Designing a minibinder for an AP complex sigma subunit

The starting design is a 63-residue minibinder with two helices, and it has no reliably predicted position on its target, the AP complex subunit sigma from Atherinomorphae (possibly just one domain of it).

Target sequence: MIKFVLMVNQQGQTRLSRYYESVELSRRAALEADAVRCCLSRKKDQCSFVEFKDFKLVYRQYAALIIVVGVSDGENELSIYELIHNFYSGSFR

Starting design: NELSKEEMLELVEELHDGVVDYYEDLWENGDFDDEEEIEEYKEAVERADRFLAKVKKMKEEEN

All structures and binding effects here are computed, not measured. Each candidate carries one or more substitutions in the binder and is compared with the parent sequence, the best design up to that point.

1. The first candidate is E14Q+H16Y+V19Y, all in helix 1, with no contacts yet to assign to the old residues. It is predicted to be a worse binder than the parent sequence. It also fails to settle on the target, so there is no interface to explain the drop. The starting design stays.

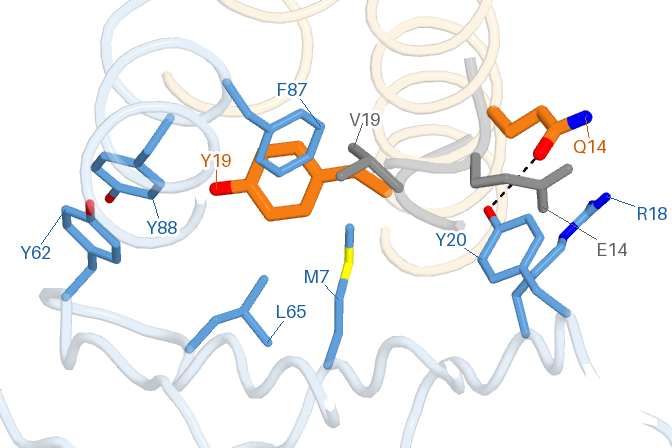
Binder substitutions V19Y and E14Q near target M7, R18, Y20 and F87, with old side chains in gray, new ones in orange and target residues in blue. In every panel, a dashed line is a polar contact in that particular model; a bond that most other predictions lack is treated as absent in the text.

2. N1S+V19L+R47N alters the N-terminus and both helices of the still unplaced binder. The mutant looks like an improvement in the prediction, and becomes the parent sequence. It now has a defined pose: S1 makes a backbone hydrogen bond with target N76, L19 rests against target M7 and F87, and N47 hydrogen-bonds to the backbone of target Y88 and S89. Leucine plausibly suits that greasy patch and asparagine the exposed backbone, but their contributions cannot be separated.

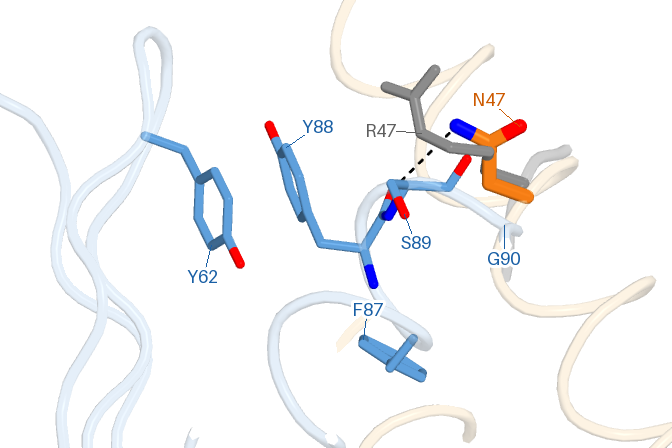
R47N beside target F87, Y88, S89 and G90.

3. G18A adds a methyl group in helix 1, where the glycine grazes target M7, L16 and R18. The change leaves predicted affinity about the same. A18 packs against target M7 and L16, and binder K54 gains a hydrogen bond to the backbone of target G90. However, binder L11 leaves target I2, and salt bridges to target R15 and R18 disappear. Gains and losses may cancel, and G18 stays.

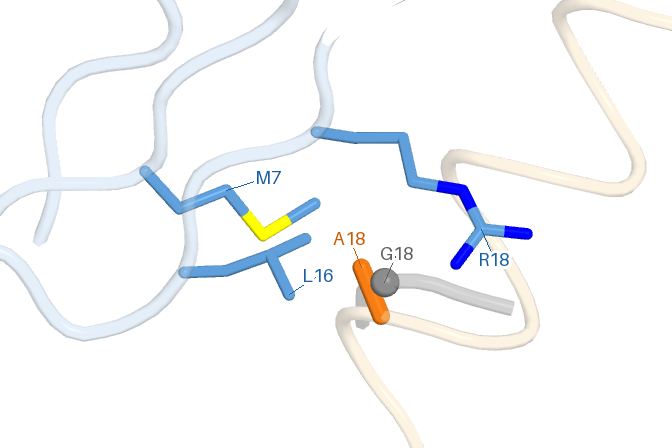
G18A with target M7, L16 and R18.

4. In E7D+E40N+N47D, the original E7 sits near the like-charged target E75, E40 lies against target A63 and A64, and N47 bonds to the backbone of target Y88 and S89. This variant is predicted to bind far worse than the parent sequence and is dropped. It has no dependable pose. One suspect is N47D, since aspartate lacks the amide that lets asparagine donate hydrogen bonds to backbone carbonyls.

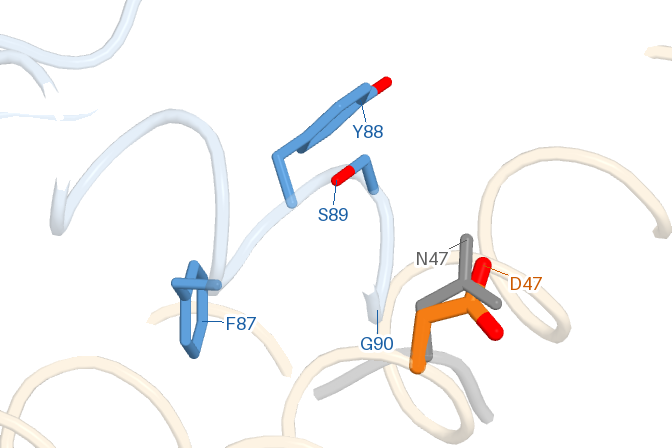
N47D laid onto the parent's pose, near target F87, Y88, S89 and G90.

5. E10D shortens a helix 1 side chain that has no lasting contact with the target. Computationally, this looks like a wash. D10 just brushes target Y20, and binder D31 loses its salt bridge to target R15. Position 10 seems too peripheral for the shortening to matter, and the parent sequence stands.

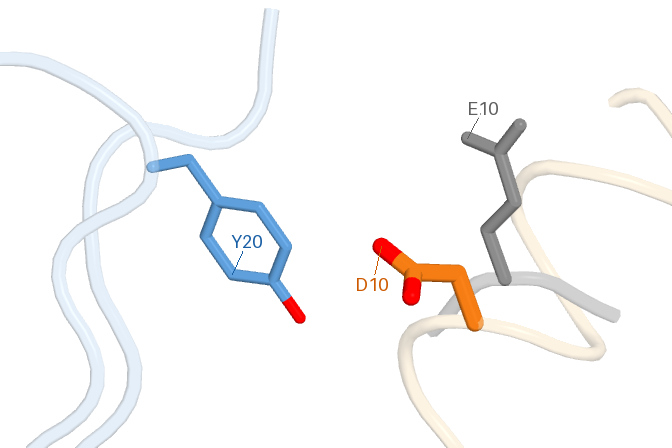
E10D and target Y20.

6. D33A removes a charge from the loop between the helices, where the aspartate only skims target Q11. The change increases predicted affinity and is carried forward. A33 makes no stable contact itself, but binder E40 now packs against target Y88 and binder A48 forms a backbone hydrogen bond with target F87, while the D31 bridge to target R15 goes. The benefit is probably indirect, with the altered loop letting helix 2 sit better.

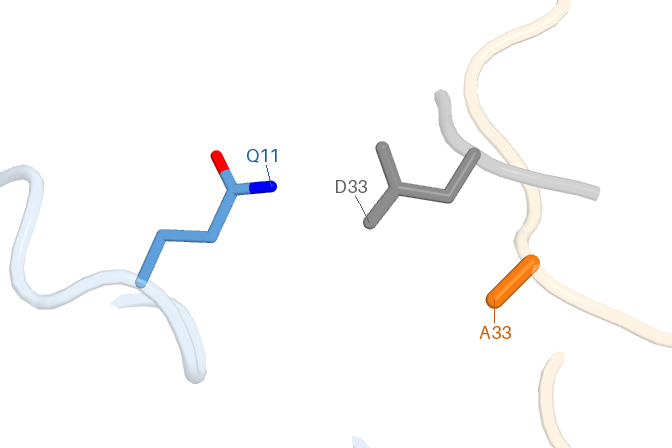
D33A and target Q11.

7. K54G strips away a helix 2 side chain at a position that packs against target F92 and hydrogen-bonds to the backbone of target R93. The variant is a worse predicted binder, so K54 stays. Glycine hardly reaches target F92. Binder V55 and M58 move onto that ring, but L3 loses target I80, and E40 and A48 lose their bonds to the target backbone. Glycine's flexibility may loosen the helix as well as removing packing surface.

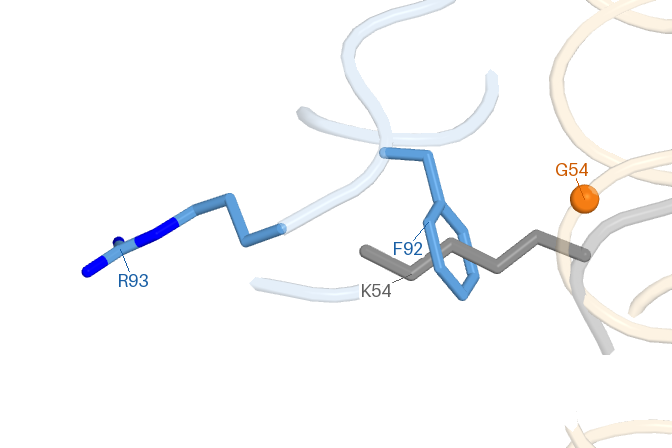
K54G near target F92 and R93.

8. L3K+E40R puts positive charges at two contact sites. L3 leans on target I80, while E40 packs against target A63, A64 and Y88 and hydrogen-bonds to the A64 backbone and to Y88. The modelled mutant looks like a step backward and is set aside. Its placement becomes uncertain. Lysine is a poor chemical match for an isoleucine, and arginine cannot accept hydrogen bonds as glutamate does, so either could be responsible.

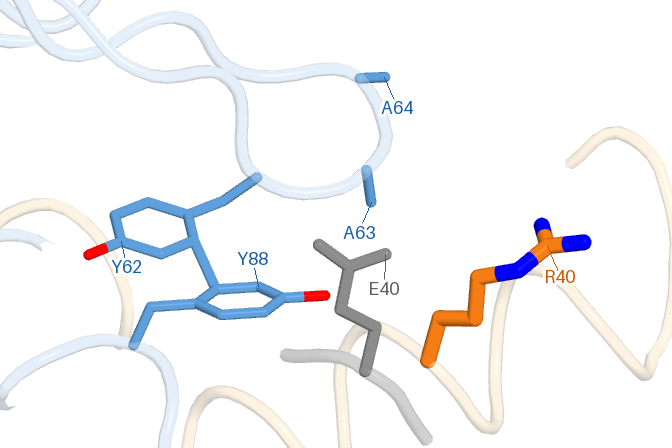
E40R among target Y62, A63, A64 and Y88.

9. Next is E10R+A48I+F51M. E10 has no regular partner, A48 packs and backbone-bonds with target F87, and F51 nestles among target L83, N86, F87 and F92. Together, the changes sharply decrease predicted affinity and are not kept. No trustworthy pose remains. Isoleucine may be too bulky for the close approach at 48, and methionine may fill the pocket less well than a ring, though neither is tested alone.

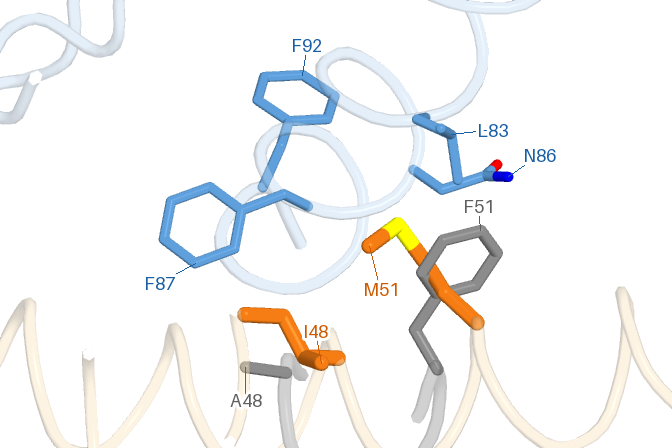
F51M and A48I with target L83, N86, F87 and F92.

10. L11V+R50H changes a leucine touching target I2 and L83 and an arginine at the edge of target F92. The variant is expected to bind less well than the parent sequence, which stays. V11 holds only target L83, and H50 has no consistent contact. Binder M58 picks up target F92, but E40 stops packing against target Y88. Valine may be too small here, although R50H could also contribute.

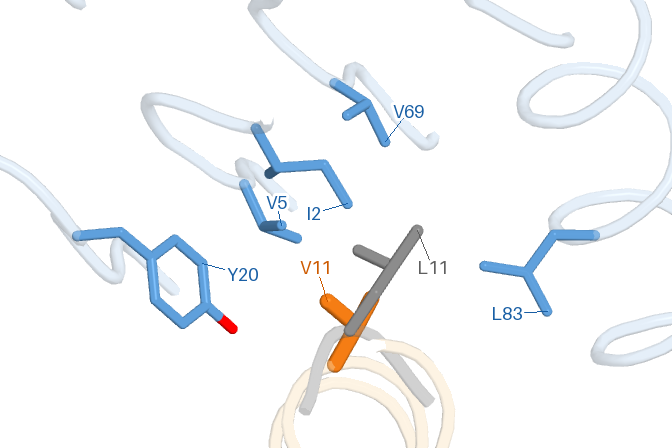
L11V near target I2, V5, Y20, V69 and L83.

11. L11I+E40Q+K54A revisits L11, on target I2 and L83; E40, on target A63, A64 and Y88; and K54, on target F92 and R93. The prediction shows little difference, and the parent sequence is unchanged. I11 keeps only target L83, Q40 only A63, and A54 only F92. New contacts may compensate: binder L15 reaches target I67, and binder E43 and A44 reach target Y62. So neither the L11 contact with target I2 nor the hydrogen bonds from 40 and 54 appear indispensable.

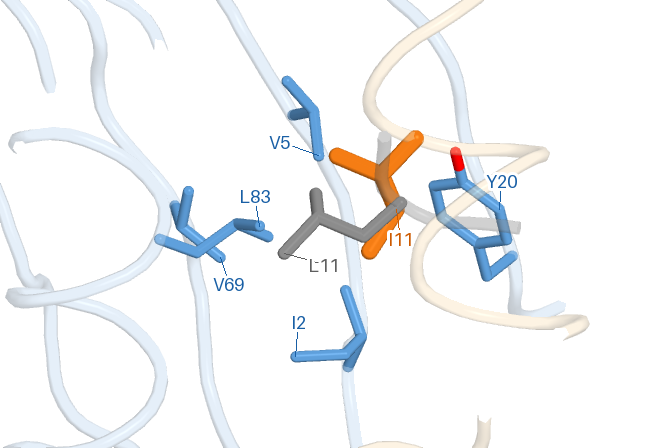
L11I near target I2, V5, Y20, V69 and L83.

12. Y22D replaces a helix 1 aromatic that lies against target R15 and L65. This single change greatly increases predicted affinity, giving a new parent sequence. D22 gives up target L65 but still packs against R15 and now forms a salt bridge with it. A well-placed negative charge apparently serves this arginine much better than a large ring does.

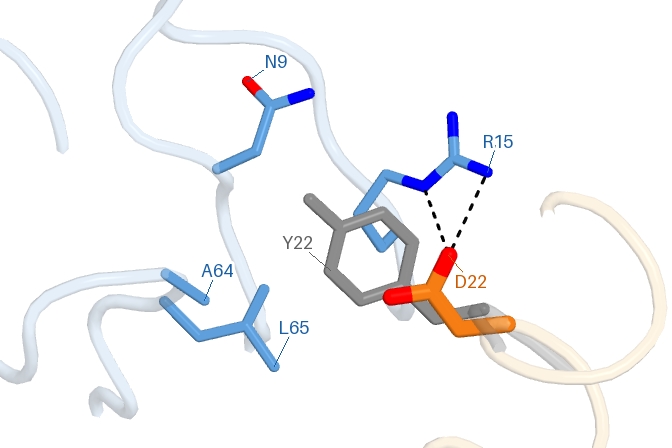
Y22D with target N9, R15, A64 and L65.

13. E14A+A44L+F51L alters E14, which rests on target R18; A44, on target Y88; and F51, in the pocket of target L83, N86, F87 and F92. The variant is a far worse predicted binder and is discarded. The pose shifts. A14 keeps target R18 and L44 adds target M7, but L51 touches only target F87 and G90, and the binder's N-terminus loses target G74 and I80. More bulk at 44 and less at 51 could both unseat helix 2.

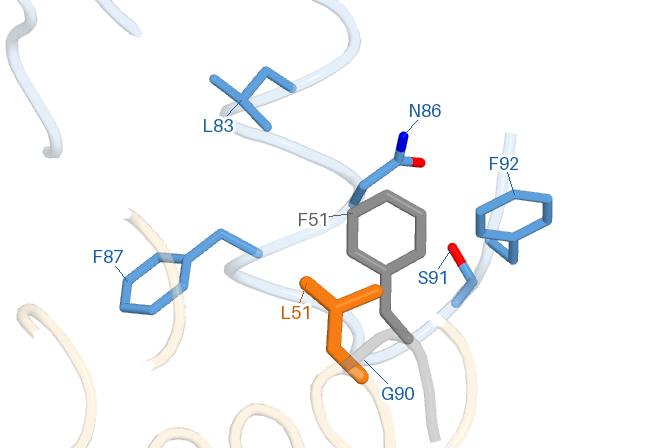
F51L near target L83, N86, F87, G90 and F92.

14. M8Q+E14L changes two helix 1 residues, M8 against target L83 and E14 against target R18. In the model this is an improvement, and both substitutions are carried forward. Q8 retains target L83, while L14 spreads across target V5, L16 and R18. Binder E7 no longer sits near the like-charged target E75, though binder L15 loses target M7. The broader hydrophobic packing at 14 is a likely reason, but M8Q may share the credit.

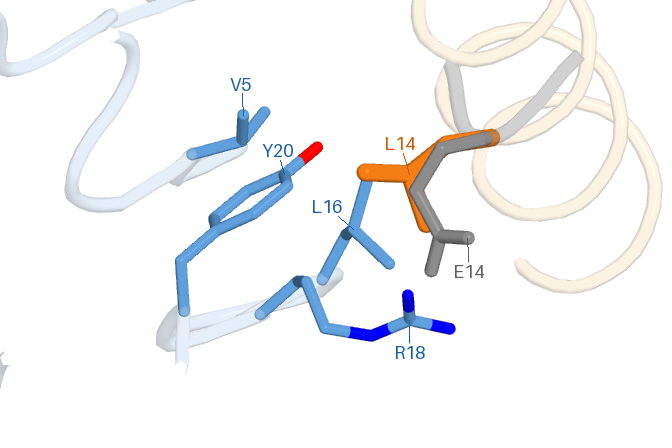
E14L with target V5, L16, R18 and Y20.

15. In L3I+E37L+K54G, the old L3 packs against target I2 and I80, E37 is at the fringe of target A64, and K54 lies on target F92. Predicted affinity falls steeply, and the parent sequence stays. L37 gains packing with target Q10 and A64, but I3 and G54 make only glancing contacts. Binder S1 loses its backbone bonds to target G74 and N76, and E40 its bond to target A64. K54G was already unfavorable alone, and a loosened N-terminus may add to the cost.

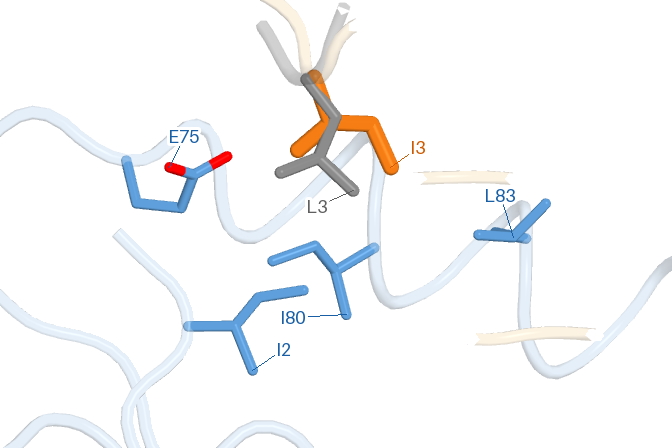
L3I near target I2, E75, I80 and L83.

16. A44I enlarges a helix 2 alanine that sits against target Y88. The mutant is predicted to bind far worse and is not kept. I44 touches both target Y62 and Y88, and binder L15 gains target I67, but binder E40 loses its packing on target A64 and its hydrogen bonds to A64 and Y88. The larger side chain probably props the helix away from the surface, which would also fit the earlier candidate containing A44L.

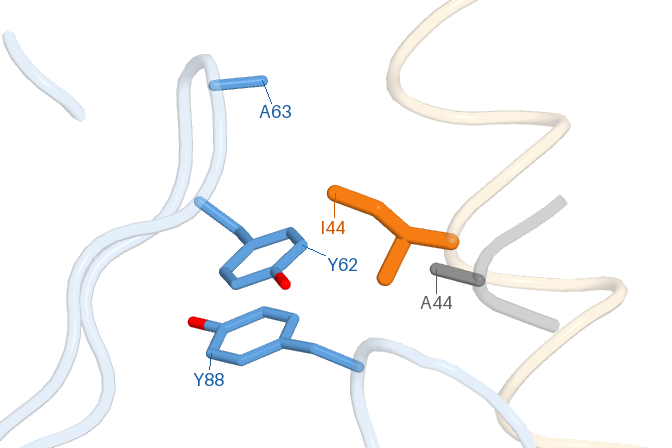
A44I with target Y62, A63 and Y88.

17. E10D comes up again in the newer parent sequence, where E10 still has no persistent contact. Predicted binding looks essentially unchanged. D10 finds no steady partner either, consistent with a position outside the interface, and E10 stays.

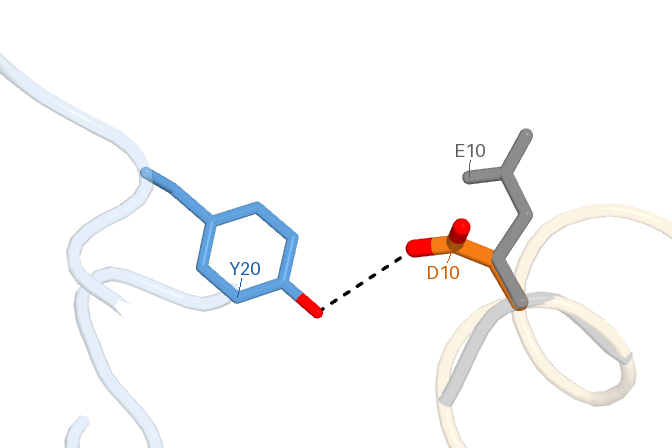
E10D and target Y20 in the newer parent sequence.

The best design overall is candidate 14, which carries N1S+M8Q+E14L+V19L+Y22D+D33A+R47N. It is predicted to bind far better than the starting design, with a confidently modelled interface.

Final design: SELSKEEQLELVELLHDGLVDDYEDLWENGDFADEEEIEEYKEAVENADRFLAKVKKMKEEEN

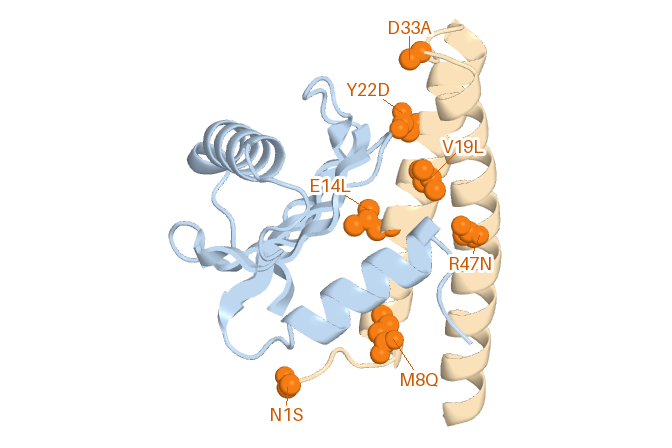
The final complex, with the target in pale blue, the binder in pale orange and side chains that differ from the start as orange spheres.

So what does this target want? Along helix 1, the predictions favor hydrophobic side chains: binder L11, V12, L14, L15 and L19 together cover target V5, M7, L16, L83 and F87. They also favor negative charge beside target R15, supplied by binder D22 and D25, with Y22D the clearest single gain. At the N-terminus, binder S1 pairs with the backbone of target G74 and N76, and L3 covers target I2 and I80.

On helix 2, the predictions favor a close fit. That means small alanines at binder positions 44 and 48 against target Y88 and F87, and phenylalanine at 51 among target L83, N86, F87 and F92. Binder N47 offers an amide to the backbone of target Y88 and S89. Binder E40 bonds to target A64 and Y88, although glutamine is tolerated in one combination, and neighboring Y41 packs against target A64 and L65. Binder K54 rests on target F92, and in the connecting loop alanine is preferred to aspartate at 33.

The clearest things to avoid, each unfavorable on its own in the predictions, are a bulky isoleucine at binder position 44 and glycine at 54. Positive charge at 3 or 40, aspartate at 47, bulk at 48, valine at 11 and loss of the ring at 51 are also suspect, though each appears only alongside other substitutions.